# Shaping a minibinder for a Methanothrix tetratricopeptide repeat protein

The target is a tetratricopeptide repeat protein from Methanothrix: MMPRPGGERALAYSGLKDHDEALKASDKAVEIDPGYGQAWLDRGILLQEMGRAEEALFALDRALSIQPDNLDALSTKAEALTVLGRYQEAEAAFYQAMDMDSERYETGDSEVDWLL

The starting design is a minibinder of 94 residues: MSEEETEEEKKERLERLEELAERLLKVLFKRLEEAREEFAESGDPSVEDAEELLEELQDIKDEFMDYKNSGEFQDVAPLYEIAAKIFKIRRKIN

In silico complex, binder last:
């Protein structure tokens, strides 16, 4: 279970200082084990929350180089690409994430009324 | 992507992403409603988490419907931002 991205949500209310400390911890995590894909994913998510989409993309690409089918990394990468205005790349990442999530979405009773 | 995209190709791509977002919303609503019912029946306190996620998902659906009703396909950023929010909800469910 180790590191969870959600464990830092409560600290978001503390402002920029908590981001800076989280980033320092992230620096150490990827330095200690550069092959630990989760550390790169957590770093990418953190940087995306800080509005540093270019740096987030680099970290997310590192996570994907370690685990190419990491769904969270793919969806976060698509978000970062969206912020950067690279929409065709973002779309490709979203579709890739969808294809990997239980292969295909099963709507079951697909006739949900969306015209509300 | 070394080629320049035509306006028609861009519109088709956006329509596909729109369909993807709609399908994911339907799936997540169904999964969350089922989880809420199971948690409520069993007395599991996670029912509150499911209810909060359903409220967030409803807000996202409202944004999605507003985007669709606006008819503006030149500004693609809102659709991609909506898709990203949907995936964040999906991550919380898992």
């Amino acid at each position: 279970m180790m590191p969870r991205p959600g464990g830092e949500r409560a600290l978001a209310y503390s402002g920029l200082k908590d981001h800076d400390e989280a980033l320092k911890a992230s620096d150490k995590a990827v330095e200690i084990d550069p092959g630990y894909g989760q550390a790169w994913l957590d770093r990418g998510i953190l940087l995306q929350e800080m509005g540093r989409a270019e740096e987030a993309l680099f970290a997310l690409d590192r996570a994907l180089s370690i685990q190419p089918d990491n769904l969270d990394a793919l969806s976060t990468k698509a978000e970062a690409l969206t912020v950067l205005g690279r929409y065709q790349e973002a779309e490709a990442a979203f579709y890739q994430a969808m294809d990997m999530d239980s292969e295909r979405y099963e709507t079951g009773d697909s006739e949900v009324d969306w015209l509300l | 992507m070394s080629e320049e995209e035509t306006e028609e190709e861009k519109k088709e791509r956006l329509e596909r992403l729109e369909e993807l977002a709609e399908r994911l919303l339907k799936v997540l609503f169904k999964r969350l409603e089922e989880a809420r019912e199971e948690f409520a029946e069993s007395g599991d306190p996670s029912v509150e988490d499911a209810e909060e996620l359903l409220e967030e998902l409803q807000d996202i659906k409202d944004e999605f419907m507003d985007y669709k009703n606006s008819g503006e396909f030149q500004d693609v950023a809102p659709l991609y931002e909506i898709a990203a929010k949907i995936f964040k909800i999906r991550r919380k469910i898992n």

The site lies on the target's helices, where aromatic and nonpolar residues such as Y87, F94, Y95 and M98 sit among the acidic E49, E79, E91 and D101. However plausible, all structures and binding effects here are computed, not measured.

Each mutant is made from, and compared with, the template, meaning the best binder so far. The first template is the starting design, which has no reliable predicted placement on the target.

## 1. Positions 84 and 87

Consider A to V at position 84 and F to I at position 87, both in helix 3 and without assignable contacts. Relative to the template, predicted affinity is lowered. The mutant also lacks a reliable placement, so contacts cannot explain the loss. The template stays.

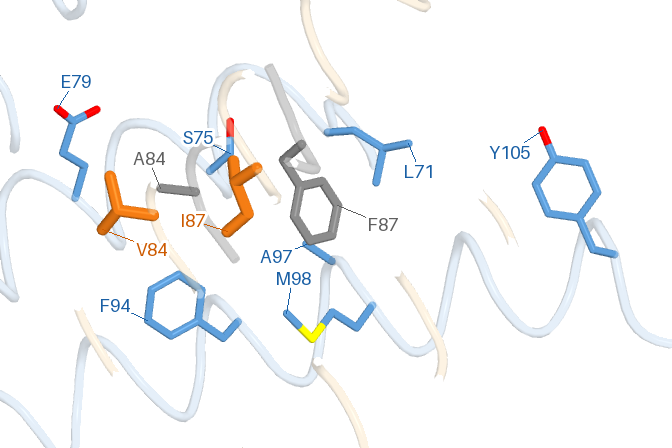
A to V at 84 and F to I at 87 (old side chains gray, new orange), with target residues including S75, E79, F94 and M98 in blue. Dashes in these pictures mark polar contacts in a single prediction; the text goes by what most predictions agree on, which may be fewer bonds.

## 2. Positions 5 and 90

The replacements are E to Y at position 5, in a loop, and R to K at position 90, in helix 3; neither old residue has known partners. With these, the modelled hold on the target loosens. The binding mode remains undefined, and both are dropped.

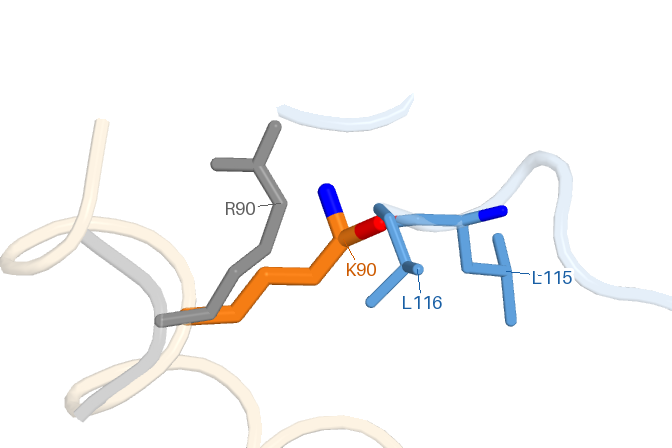
R to K at 90 near target L115 and L116, with the old binder laid onto the new pose.

## 3. Positions 13, 27 and 65

This mutant combines R to A at position 13 and V to L at position 27, in helix 1, with M to E at position 65, in helix 2. Their original contacts are unknown. The predicted effect: a probable wash. No trustworthy complex emerges, and the template stands.

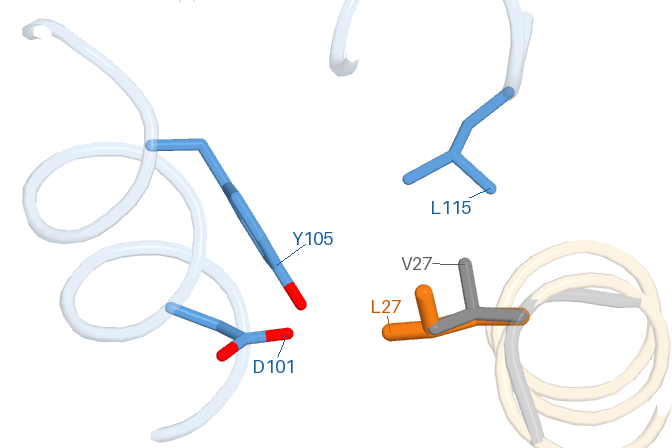
V to L at 27 near target D101, Y105 and L115, with the old binder overlaid on the new pose.

## 4. Positions 91 and 92

R to Y at position 91 and K to W at position 92 exchange basic residues of helix 3, with no established partners, for aromatics. The prediction reads as a probable loss in affinity. Without a dependable structure the cause stays open, and neither is kept.

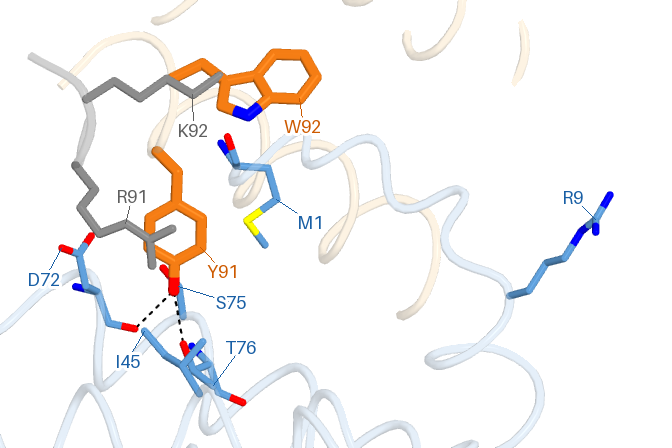
R to Y at 91 and K to W at 92, with target I45, D72, S75 and T76.

## 5. Positions 27 and 80

At issue here are V to L at position 27, in helix 1, and Y to L at position 80, in helix 3, neither with defined contacts beforehand. Predicted binding improves greatly, and this mutant becomes the template.

The binder now docks with confidence. Its L27 rests against target Y105, while L80 nestles among target T82, Y87, A90, E91 and F94. Leucine plausibly fits this largely nonpolar pocket better than the bulkier tyrosine. Mutant 3 carried L27 without benefit, which points toward position 80, although neither replacement is tested alone.

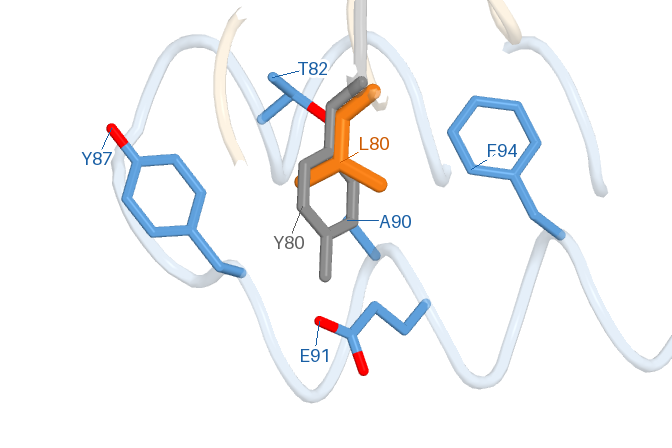
Y to L at 80 among target T82, Y87, A90, E91 and F94.

## 6. Positions 68 and 87

Consider K to Y at position 68, in helix 2, and F to L at position 87. Binder K68 has no lasting contact, whereas F87 lies against target S75, F94, A97 and M98. Predicted affinity is sharply lowered.

Binder Y68 only grazes target L116. L87 keeps target S75 and F94 but misses A97 and M98, and binder L80 loses target F94. Leucine is probably too small to cover this patch, though Y68 may share the blame. The template stays.

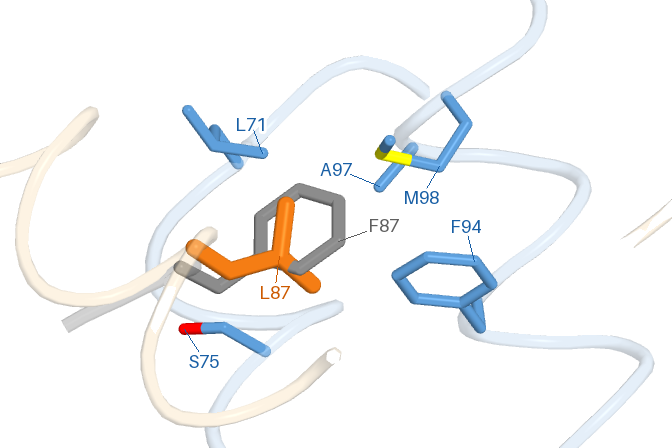
F to L at 87 beside target L71, S75, F94, A97 and M98.

## 7. Positions 61, 77 and 88

The replacements are K to S at position 61, in helix 2, with A to W at position 77 and K to R at position 88, in helix 3. The old residues respectively touch target W114, touch target Y87 and form a salt bridge with target E79. With these replacements, the predicted hold loosens.

Binder S61 gives up its contact, W77 and R88 keep their partners, and the binder shifts. Lost packing or the bulk of tryptophan could be responsible. None is retained.

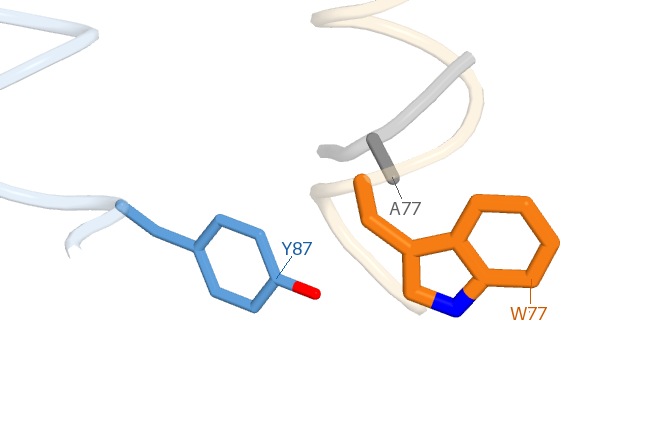
A to W at 77 next to target Y87.

## 8. Position 94

N to P at position 94 alters the binder's last residue, in a loop that makes no persistent contact. The computed effect: a probable wash. Proline does not engage the target either, which likely explains the indifference. The template is unchanged.

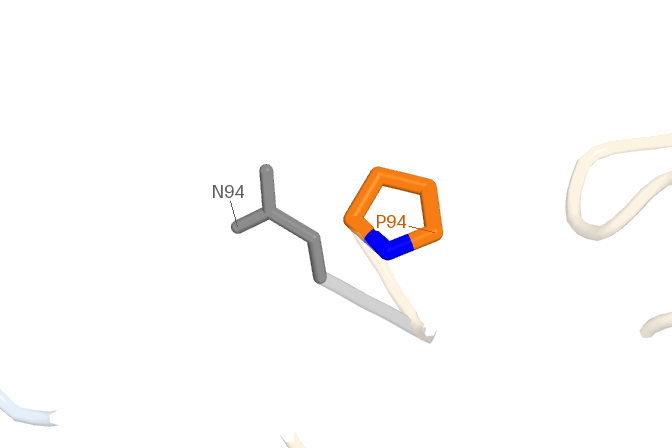
N to P at 94, with the old binder laid onto the new pose and no target residue near enough to draw.

## 9. Position 80

L to F at position 80 changes the residue seated among target T82, Y87, A90, E91 and F94. The prediction reads as a probable loss in affinity.

Phenylalanine touches the same residues, and binder R31 even gains packing against target Y105, so the contacts alone do not explain the loss. The rigid ring may match the pocket's shape less well. Leucine stays.

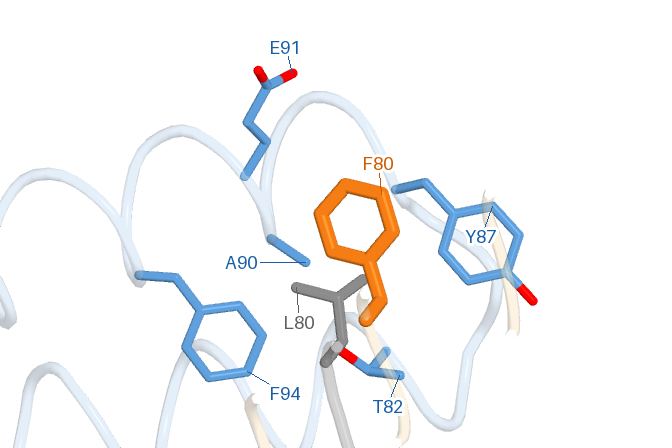
L to F at 80 among target T82, Y87, A90, E91 and F94.

## 10. Positions 11, 80 and 84

Under examination are K to R at position 11, in helix 1, L to F at position 80 and A to V at position 84. Binder K11 has no stable partner, L80 occupies its pocket and A84 touches target E79. Predicted binding worsens.

These positions keep their contacts, or lack of them. Elsewhere, binder R16 takes over R13's salt bridge to target E91, hydrogen bonds form to target Q88 and Y95, and binder F87 loses target M98. Since F80 is unfavorable alone, it may suffice to explain the result. The template stands.

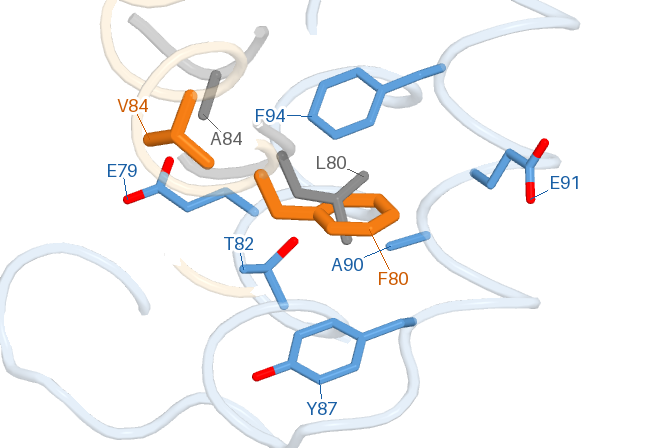
L to F at 80 and A to V at 84, with target E79, T82, Y87, E91 and F94.

## 11. Positions 22, 80 and 88

Consider E to I at position 22, in helix 1, L to N at position 80 and K to Y at position 88. Binder E22 touches target L116, L80 fills its pocket and K88 pairs with target E79. Predicted affinity is greatly lowered.

The binder can no longer be placed reliably. A polar amide in the pocket is a likely cause, perhaps compounded by removing the salt bridge. All are discarded.

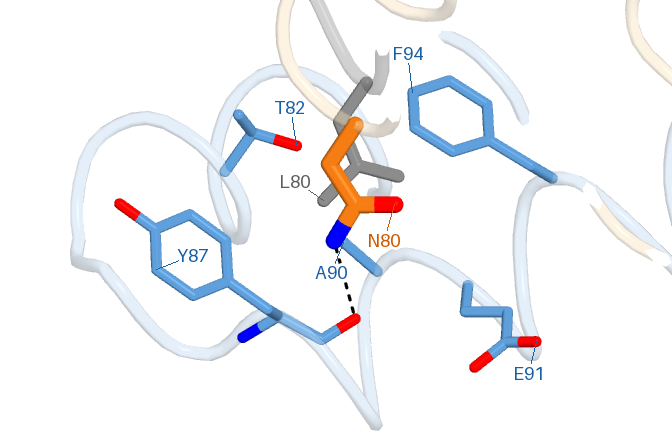
L to N at 80, with target T82, Y87, A90, E91 and F94.

## 12. Position 30

Binder K30, in helix 1, has no consistent contact. With K to V at position 30, the modelled hold is essentially unchanged.

Valine meets target V112 and the binder moves. Target M98 trades binder L24 for L17, binder V76 reaches target E91, and binder R90 approaches the like-charged target R104. Gains and costs may cancel, and the template keeps lysine.

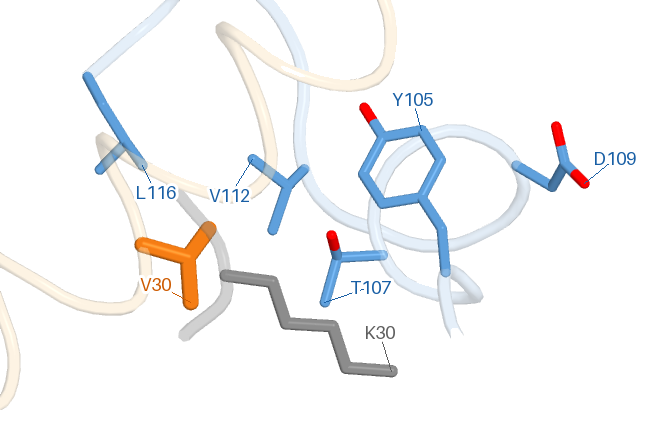
K to V at 30 near target Y105, V112 and L116.

## 13. Positions 17, 80 and 90

This mutant carries L to I at position 17, in helix 1, L to I at position 80 and R to Q at position 90. Binder L17 makes a backbone hydrogen bond with target Y95, L80 sits in its pocket, and R90 touches target L71 and pairs with target D101. The predicted effect: probable impairment, and a large one.

No dependable docking remains. Isoleucine branches close to the backbone and may fit poorly, while glutamine cannot form a salt bridge, but these causes cannot be separated. The template stays.

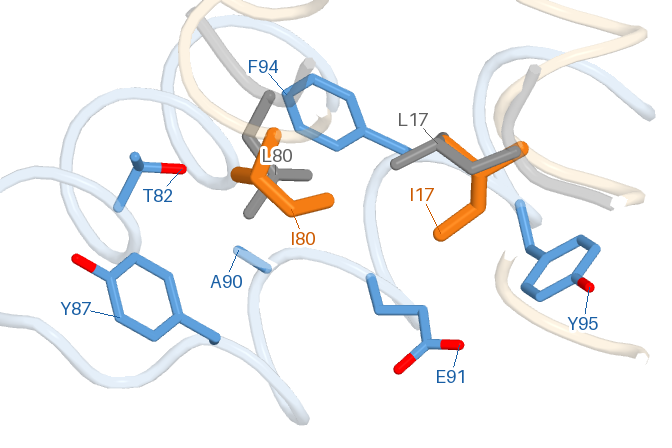
L to I at both 17 and 80, with target T82, Y87, E91, F94 and Y95.

## 14. Position 31

R to I at position 31 replaces a helix 1 residue that forms a salt bridge with target D101. The prediction reads as a probable gain in affinity, and this mutant becomes the template.

Isoleucine makes no lasting contact, but the binder resettles. Its R23 meets target M98 and pairs with target D99, and its L20 leaves target M98 and gains a backbone hydrogen bond with target Y95. Binder R13 loses its bridge to target E91, and R16 its packing against target Y95. The benefit therefore seems indirect, perhaps through better seating of helix 1.

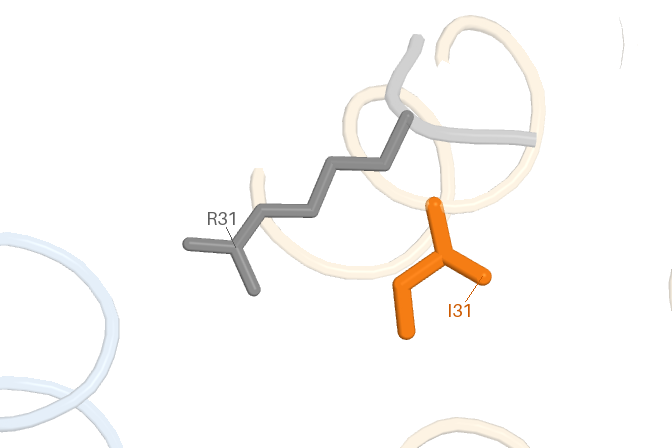
R to I at 31, with the old binder overlaid on the new pose and no target residue within drawing range.

## 15. Position 81

Here the subject is E to M at position 81, where the helix 3 glutamate just brushes target T82. Predicted binding holds steady. Methionine packs more fully against that threonine, apparently to little profit, and is not carried forward.

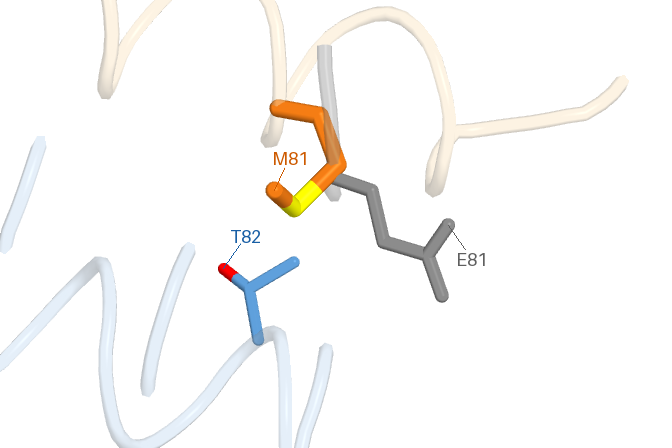
E to M at 81 beside target T82.

## 16. Position 87

Consider F to W at position 87, where the phenylalanine now covers target L71, S75, F94, A97 and M98. Relative to the template, predicted affinity is lowered.

Tryptophan loses target L71 and reaches the charged target D101. Together with mutant 6, this suggests a patch sized for phenylalanine, which is retained.

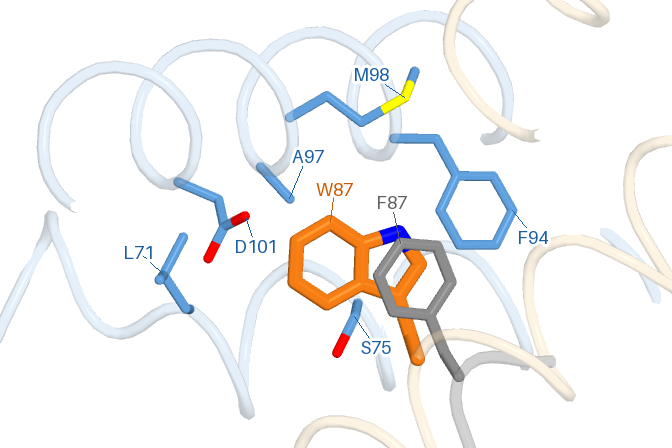
F to W at 87 among target L71, S75, F94, A97, M98 and D101.

## 17. Positions 23, 24 and 86

The replacements are R to E at position 23 and L to V at position 24, in helix 1, and I to L at position 86, in helix 3. Binder R23 touches target Y95 and M98 and pairs with target D99; L24 touches target M98; I86 has no regular partner. With these replacements, the predicted hold tightens, and all are kept.

Binder E23 lies against target F94 and Y95, V24 meets target F94, and L86 stays unengaged. As the pose adjusts, binder L20 also reaches target F94, binder K30 meets target D101, and binder L80 trades target T82 and F94 for A90. Gathering helix 1 around target F94 may outweigh the lost salt bridge, though no single replacement can be credited.

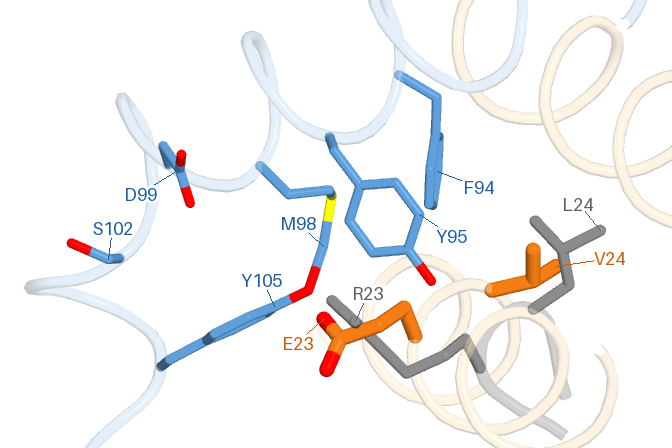
R to E at 23 and L to V at 24, with target F94, Y95, M98 and D99.

## What this target wants from a binder

Mutant 17 is the best design overall and is predicted to bind far better than the start. It carries E23, V24, L27, I31, L80 and L86: MSEEETEEEKKERLERLEELAEEVLKLLFKILEEAREEFAESGDPSVEDAEELLEELQDIKDEFMDYKNSGEFQDVAPLLEIAAKLFKIRRKIN

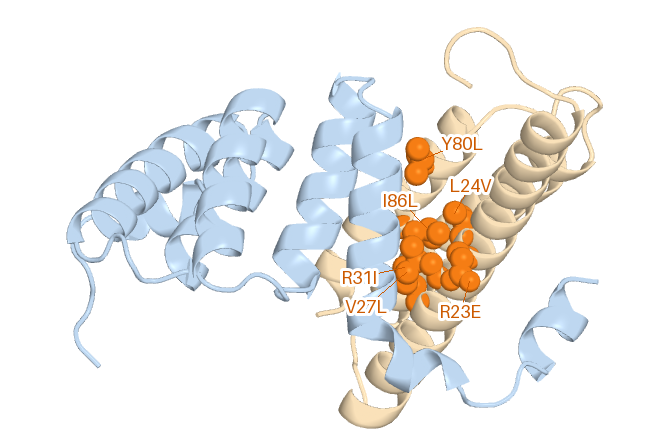
The final complex, with the target pale blue, the binder pale orange and side chains that differ from the start as orange spheres.

The predictions favor closely fitted nonpolar side chains on binder helix 3: leucine at 80, against target Y87, A90 and E91, and phenylalanine at 87, against target S75, E79 and F94. Small alanines at 77, 83 and 84 complete that face. On helix 1, L20, E23 and V24 surround target F94, while L27 covers target M98 and F29 meets target L115.

Basic residues complement the target's acids in the final model, with binder K30 and R90 pairing with target D101, and binder R91 with target E49 and E79. Not every salt bridge needs preserving, however, as position 31 shows.

The predictions disfavor phenylalanine at 80 and tryptophan at 87, each tested alone. With less certainty, because other replacements accompany them, they also argue against tyrosine, asparagine or isoleucine at 80, leucine at 87, valine at 84 and tryptophan at 77.